Designing a nanobody against a HicA family toxin

The target was a type II toxin-antitoxin system HicA family toxin from Actinomycetes.

Target sequence: MTRNQEILKKLRKAARSAGCSFEFSRSGGSHDIYDLDGVMIVIPRHREINELTTLSIYKAAESKLGKKWWR

Starting nanobody, numbered sequentially along the chain: EVQLVESGGGLVQAGGFLRLSCELRGSISGPTINAWFRQAPGKEREFVAGMFAGTIYSEFVKGRFTISRDNAKSTVYLQMSSLKPEDTAIYFCARVGVDVDLSDSELDAYWGRGTQVTVSS

Predicted complex (target, then binder):
């Protein structure tokens, strides 16, 4: 399990390093949507997120942050 | 009532193609990852492919399978190509809650009944 806050912290830090914007866009029912330099990243609001879902979120960001950027 | 209905399995020769479909009937409250798992006789169920924000594939399938979805039809697909005899298994679609602990021996998810894929040499 990975904490929701850790996912957001990693995305913010990596976006800053890559010169990309990472900004809240809107809320859905039980998730939030962030705009990563034109790519929409869906983040569940749950406190803890399983490893498959976490990896899928990181992979959605690869086009802007680079292959395996979360390592 | 939630029901996941798989289709598209069958017997195919090595090197062949199959497209599995998984239709969701009903609605699920809360975010889930769309996933395909498989289980061969005498083996544990194993992850094949998943889709939430992005897509994930097991190393076993390495570019041979593609997961996709059609939201208008409430359907998730697994496009299988370059099939090998070791891909022979029952394939299950699943909707796994984003906060479900994957280390649990019984994965708490909505499951389809499975569809048989048999790849002959």
């Amino acid at each position: 399990m990975t904490r929701n806050q850790e996912i957001l912290k990693k995305l913010r830090k990596a976006a800053r390093s890559a010169g990309c914007s990472f900004e809240f866009s809107r809320s859905g029912g039980s998730h939030d949507i962030y705009d990563l330099d034109g790519v929409m990243i869906v983040i569940p609001r749950h406190r803890e997120i399983n490893e498959l879902t976490t990896l899928s979120i990181y992979k959605a960001a690869e086009s802007k942050l680079g292959k395996k950027w979360w390592r | 009532e939630v029901q996941l209905v798989e289709s598209g399995g069958g017997l195919v020769q090595a090197g062949g193609f199959l497209r599995l479909s998984c239709e969701l009937r009903g609605s699920i409250s809360g975010p889930t990852i769309n996933a395909w798992f498989r289980q061969a006789p005498g083996k544990e169920r194993e992850f094949v492919a998943g889709m939430f924000a992005g897509t994930i594939y097991s190393e076993f399938v390495k570019g041979r399978f593609t997961i996709s979805r059609d939201n208008a039809k409430s359907t998730v697909y697994l496009q299988m190509s370059s099939l090998k005899p070791e891909d022979t298994a029952i394939y299950f679609c699943a909707r796994v809650g984003v906060d479900v602990d994957l280390s649990d021996s019984e994965l708490d998810a909505y499951w389809g009944r499975g569809t048989q894929v048999t790849v002959s040499s």

All structures and binding outcomes here were predicted by a model, not measured.

1. The first step made Ile56Val and Val98Ile in the starting nanobody, the initial parent. Ile56 in CDR2 had rested against target Leu52, Leu55 and Ser56. Val98 in CDR3 had touched target Pro44, His46 and Thr53, with its backbone hydrogen-bonded to Asn50. The variant was predicted to bind worse and was dropped. Ile98 kept the valine's contacts and the backbone of binder Ala53 gained a hydrogen bond to target Ser56, but Val56 no longer reached Leu52. Lost hydrophobic contact may have contributed, although neither substitution was tested alone.

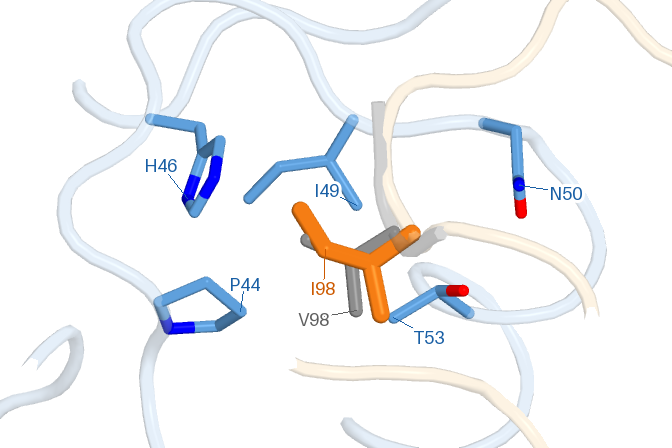
Val98Ile beside target Pro44, His46, Asn50 and Thr53, with the old side chain gray, the new one orange and target residues blue. The close-ups each come from a single predicted structure, whose polar contacts are dashed; the text follows the consensus of the predictions, so the two can differ.

2. Phe52Thr and Ile56Thr put small polar side chains into CDR2. Phe52 had lain against target Val42, Pro44, Thr53 and Ile57, and Ile56 against the helix bearing target Leu52 and Leu55. Predicted binding worsened sharply, and the parent stayed. The model could not place the variant reliably. Threonine probably covered these largely nonpolar surfaces poorly.

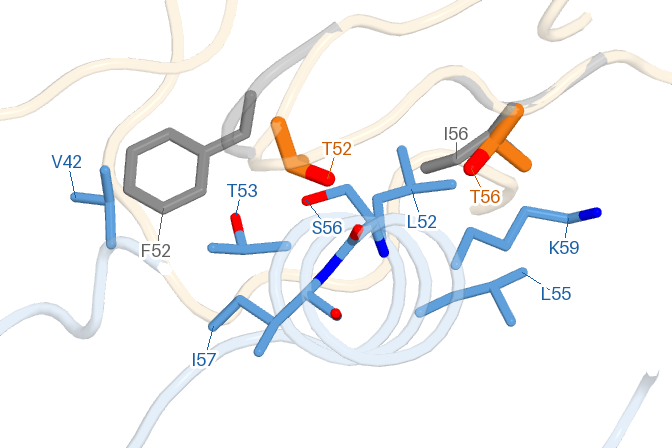
Phe52Thr and Ile56Thr laid onto the parent's pose, near target Val42, Leu52, Leu55 and Ile57.

3. Ile33Phe and Ala53Tyr introduced aromatic rings. Ile33 in CDR1 had touched target Leu52, and Ala53 in CDR2 had touched target Ile57. The variant showed greatly reduced predicted binding and was set aside. No dependable binding geometry emerged. Either rigid ring might have been hard to accommodate against the target helix.

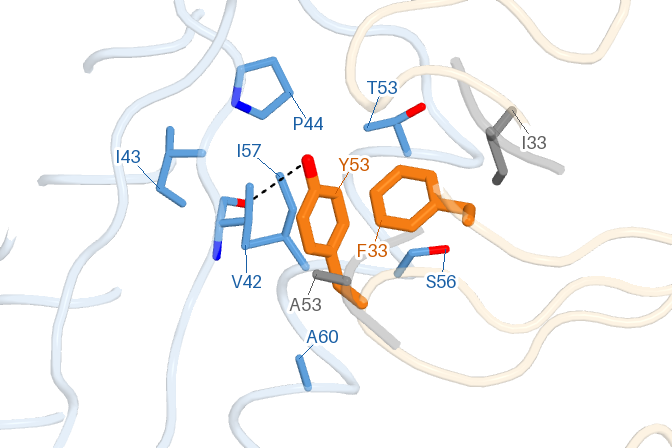
Ala53Tyr and Ile33Phe, with target Val42, Pro44, Thr53, Ser56 and Ile57.

4. Phe52Val and Asp99Leu replaced the ring lying against target Val42, Pro44, Thr53 and Ile57 and a CDR3 aspartate touching target His46. The model said the pair greatly weakened the interface, so the parent was retained. The new contacts were uncertain. As in step 2, a smaller residue at 52 may have left hydrophobic surface uncovered, though losing the aspartate could also have mattered.

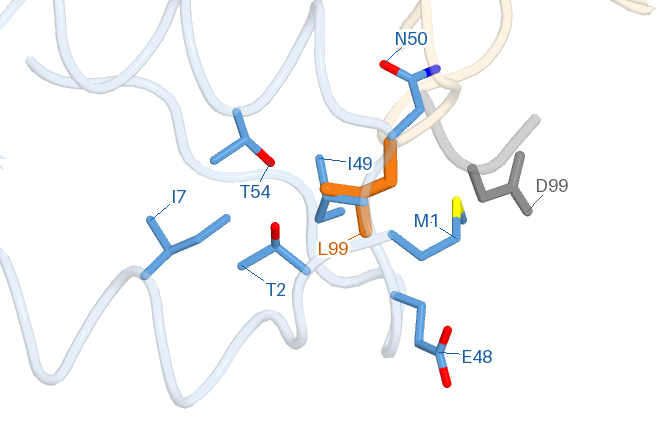
Asp99Leu laid onto the parent's pose, with target Met1, Glu48, Ile49 and Asn50.

5. Ala53Gln and Gly97Pro changed the alanine next to target Ile57 and a CDR3 glycine whose backbone hydrogen-bonded to target Asn50. In summary, the prediction was a large setback, and the pair was discarded. The model found no convincing arrangement for the complex. Proline restricts the backbone and lacks an amide hydrogen, so it could have disturbed the loop at Asn50, but this step did not separate the substitutions.

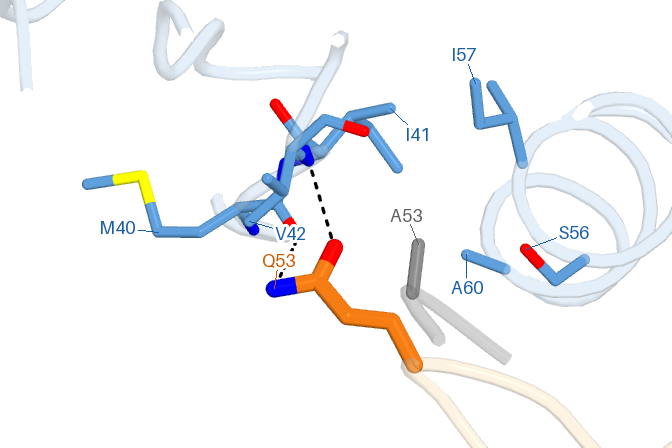
Ala53Gln, with target Met40, Ile41, Val42, Ile57 and Ala60.

6. Thr55Ala in CDR2 and Asp101Pro in CDR3 altered residues that had only grazed target Lys59 and Met1, respectively. The pair was a predicted gain for binding, and the variant became the parent. Ala55 remained marginal, while Pro101 settled against Met1. The backbones of binder Phe52, Ala53 and Gly54 also gained hydrogen bonds to target Ser56. Proline may have steadied CDR3 while offering methionine a nonpolar surface, or alanine may have helped CDR2 seat itself.

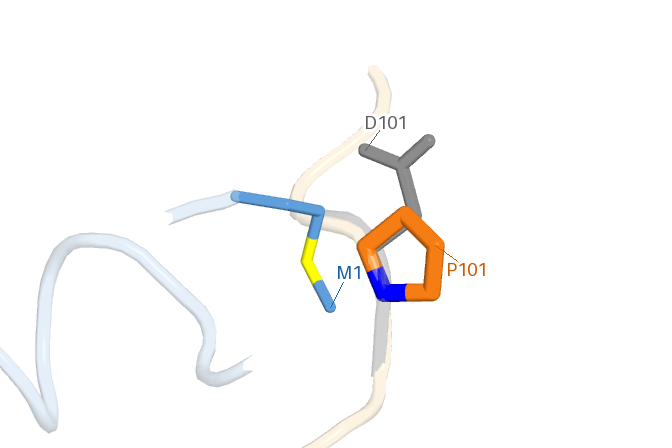
Asp101Pro beside target Met1.

7. Val98Ile and Val100Ile each added a carbon to CDR3. Both valines had hydrogen-bonded through their backbones to target Asn50, and Val98 had also fitted against Pro44, His46 and Thr53. The variant was predicted to bind far worse and was not kept. The isoleucines made the same contacts, which therefore did not explain the loss. Val98Ile had also featured in step 1, hinting at a site sized for valine.

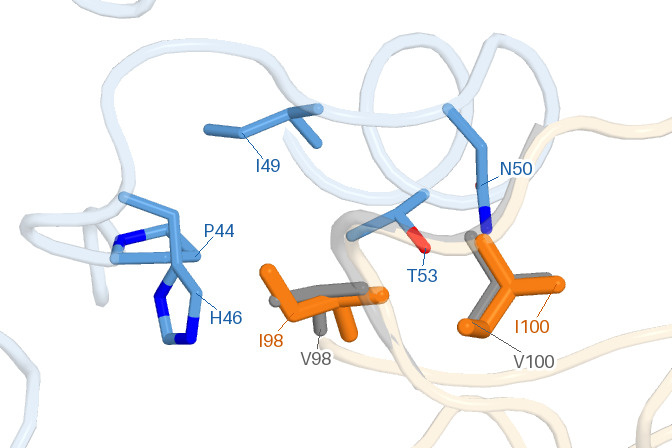
Val98Ile and Val100Ile, with target Pro44, His46, Asn50 and Thr53.

8. Ala53Gly and Gly54Arg changed CDR2 neighbors whose backbones bonded to target Ser56; Ala53 had also touched Ile57. Modelled binding worsened greatly, leaving the parent in place. The Ser56 bonds survived and Arg54 reached target Lys59 and Ala60, but Gly53 lost Ile57. That loss, a positive charge near lysine, or strain from replacing the flexible Gly54 could have outweighed the added contact.

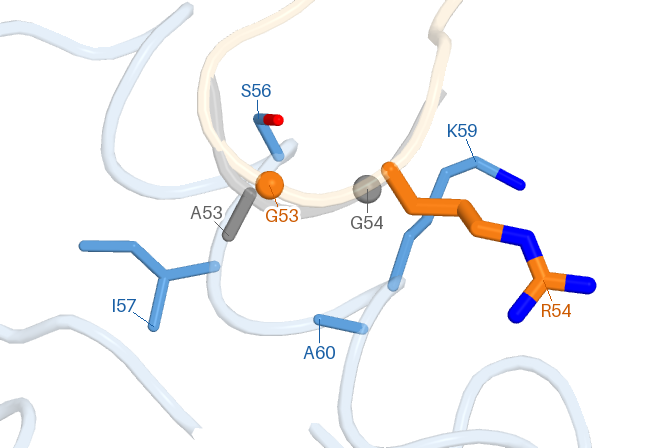
Gly54Arg and Ala53Gly, with target Ser56, Ile57, Lys59 and Ala60.

9. Ala53His and Val100Asn made two nonpolar positions polar. Ala53 had contacted target Ser56 and Ile57, and the Val100 backbone had bonded to target Asn50. The variant showed much reduced binding in the prediction and was dropped. Its placement was too uncertain to read contacts. Histidine, like tyrosine earlier, may have been an awkward shape at 53, or asparagine may have altered the CDR3 conformation.

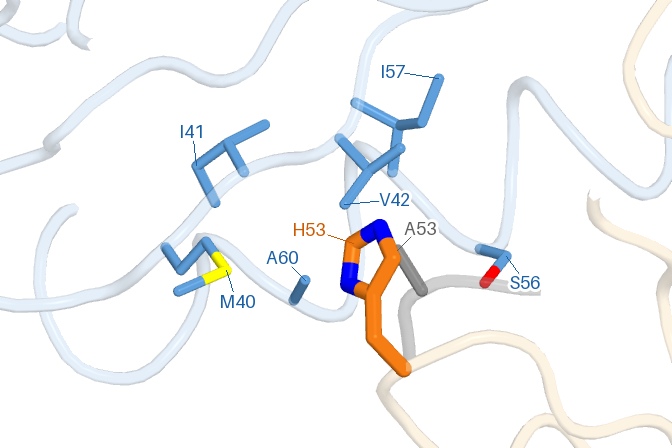
Ala53His, with target Met40, Val42, Ser56 and Ile57.

10. Gly54Ile and Val100Tyr added bulk where the binder's backbone had bonded to target Ser56 and Asn50, respectively. According to the model, they severely weakened the interface, and the parent stood. No reliable complex was obtained. Glycine can adopt backbone angles that isoleucine and arginine resist, which could account for both variants at 54, though the tyrosine was also a suspect.

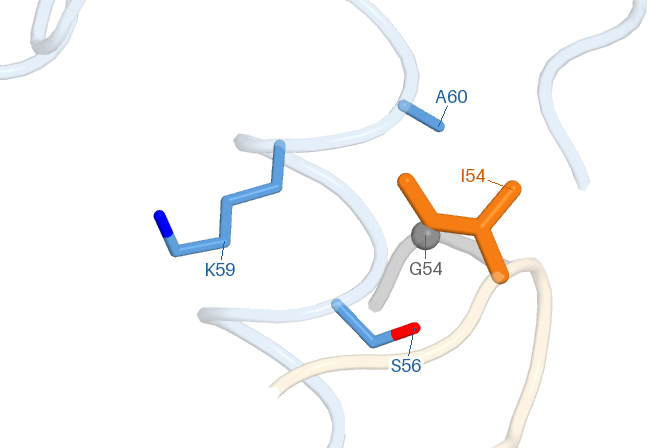
Gly54Ile, with target Ser56, Lys59 and Ala60.

11. Phe52Ile and Val98Gln changed two residues that had both leaned on target Pro44 and Thr53, with backbone bonds to Ser56 and Asn50, respectively. The computed result was a major setback, and neither was carried forward. The model could not settle the binder on the target. Isoleucine was the third smaller replacement for Phe52 to appear in a losing pair, suggesting that the ring mattered. Glutamine may also have buried a polar group without a partner.

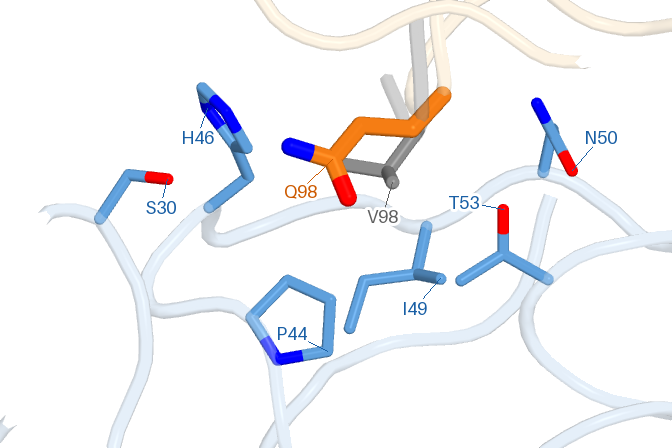
Val98Gln, with target Pro44, His46, Asn50 and Thr53.

12. Pro31Asp and Ala53Gln replaced a CDR1 proline resting on target Ser30 and His46 and the alanine beside target Ser56 and Ile57. The pair was a modelled gain for binding and was carried forward as the parent. Asp31 hydrogen-bonded to target Ser30 and His31 and lay against the latter, while binder Asp99 gained a hydrogen bond to target His46. Gln53 kept the Ser56 bond, traded Ile57 for target Ile41, Val42 and Ala60, and hydrogen-bonded to the backbone of Met40 and Val42. Its amide, both donor and acceptor, probably suited this strand edge, although Asp31 could share the credit. In hindsight, Gly97Pro was the likelier problem in step 5.

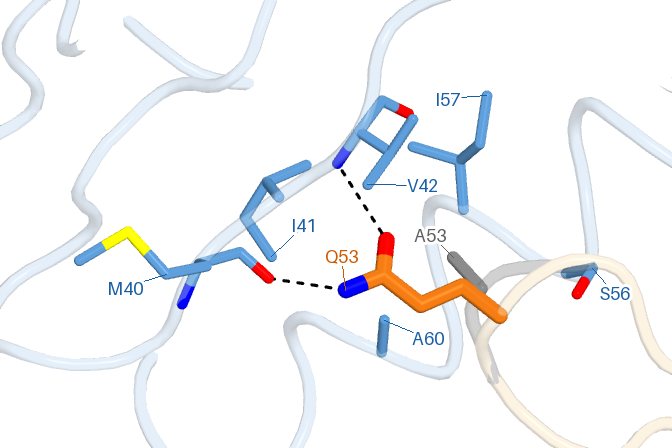
Ala53Gln, with target Met40, Ile41, Val42, Ser56 and Ala60.

13. Ile33Lys and Val100Ile altered a side chain touching target Leu52 and a residue whose backbone bonded to target Asn50. The variant was expected to bind far worse and was discarded. Its position on the target was unresolved. A charge beside leucine was plausibly costly, but Val100Ile had also been part of the large loss in step 7.

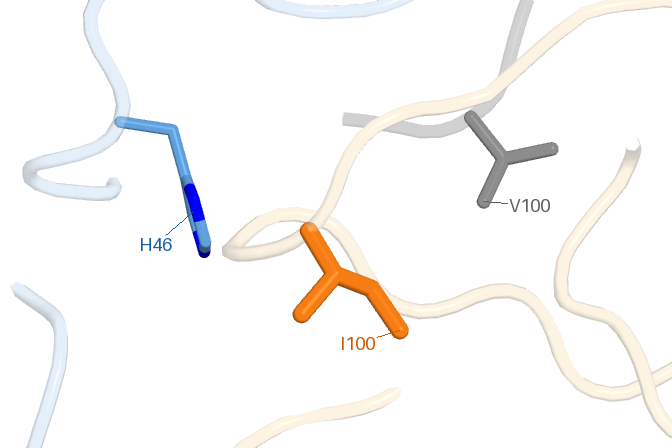
Val100Ile laid onto the parent's pose, with target His46.

14. Ile33Leu and Val96Ile exchanged aliphatic side chains. Ile33 had met target Leu52, while Val96 in CDR3 had only brushed target Asn50. Predicted binding held about level, and the parent was kept. Leu33 still met Leu52 and Ile96 stayed peripheral, although binder Leu102 lost contact with target Glu51. Leucine apparently supplied a comparable hydrophobic surface.

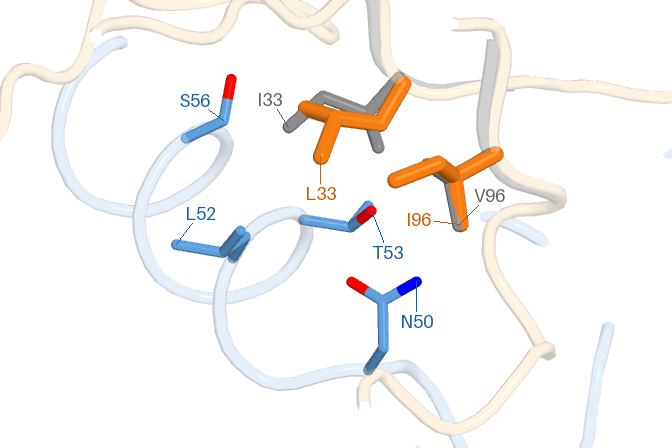
Ile33Leu and Val96Ile, with target Asn50, Leu52, Thr53 and Ser56.

15. Ile33Leu, beside target Leu52, was next paired with Ser105Ile, at a CDR3 position with no consistent target contact. The variant showed essentially unchanged predicted binding and did not replace the parent. Leu33 retained Leu52, Ile105 remained disengaged, and binder Leu102 again lost target Glu51. This supported the inference that either isomer suited position 33.

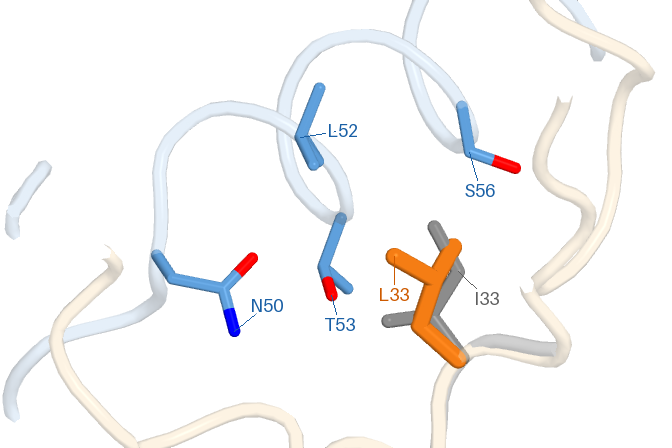
Ile33Leu, with target Asn50, Leu52, Thr53 and Ser56.

16. Gln53Asp and Asp99Pro replaced the glutamine bonded to the backbone of target Met40 and Val42 and the aspartate bonded to target His46. The model said they weakened the interface greatly, so the parent remained. No trustworthy contacts could be read. Aspartate is shorter than glutamine and its charged side chain cannot donate hydrogen bonds, so it probably could not engage the strand in the same way. Proline may have both removed the His46 bond and distorted CDR3.

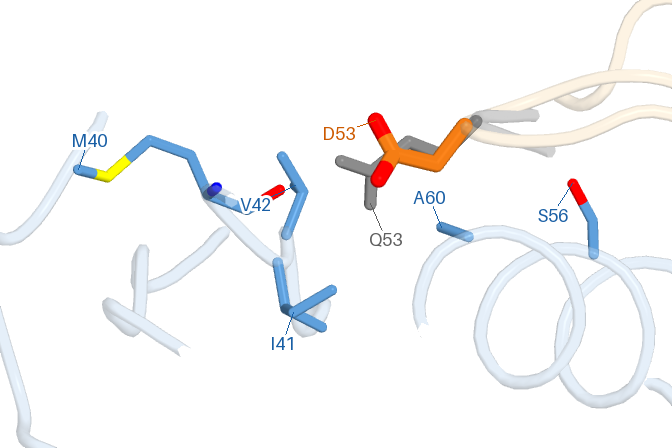
Gln53Asp laid onto the parent's pose, with target Met40, Ile41, Val42 and Ala60.

The best design came from step 12 and carried Pro31Asp, Ala53Gln, Thr55Ala and Asp101Pro. It was predicted to bind far better than the start, with a confidently modelled interface.

Final sequence: EVQLVESGGGLVQAGGFLRLSCELRGSISGDTINAWFRQAPGKEREFVAGMFQGAIYSEFVKGRFTISRDNAKSTVYLQMSSLKPEDTAIYFCARVGVDVPLSDSELDAYWGRGTQVTVSS

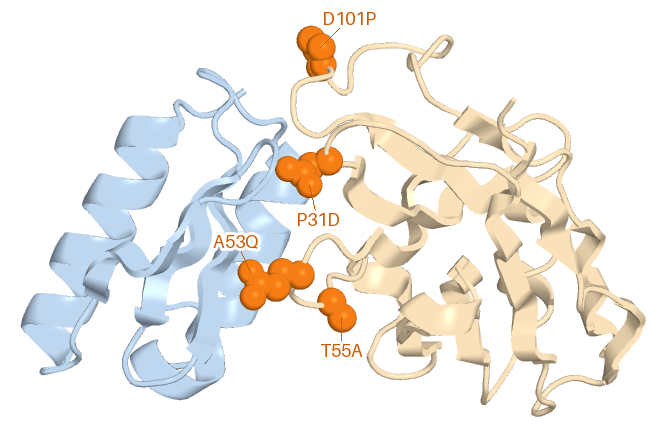
The final complex, with the target pale blue, the binder pale orange and side chains that differ from the start as orange spheres.

The predictions favored a hydrophobic center bordered by hydrogen bonds. The center used an aromatic ring at binder position 52 against target Val42, Pro44, Thr53 and Ile57, and a compact valine at 98. Binder Ile33, Phe47, Ile56 and Leu102 surrounded target Leu52, with leucine tolerated at 33. The CDR2 backbone held target Ser56 and the CDR3 backbone held Asn50, and the favored designs kept Gly54, Gly97 and Val100 there. Around the border, the predictions favored glutamine at 53 for the target strand, aspartates at 31 and 99 for target Ser30, His31 and His46, and proline at 101 against target Met1.

The predictions disfavored variants with smaller residues at 52 or 56, larger ones at 54, 98 or 100, a ring or charge at 33 or 53, or proline at 97 or 99. Because every step changed two residues, these preferences remained inferences from pairs.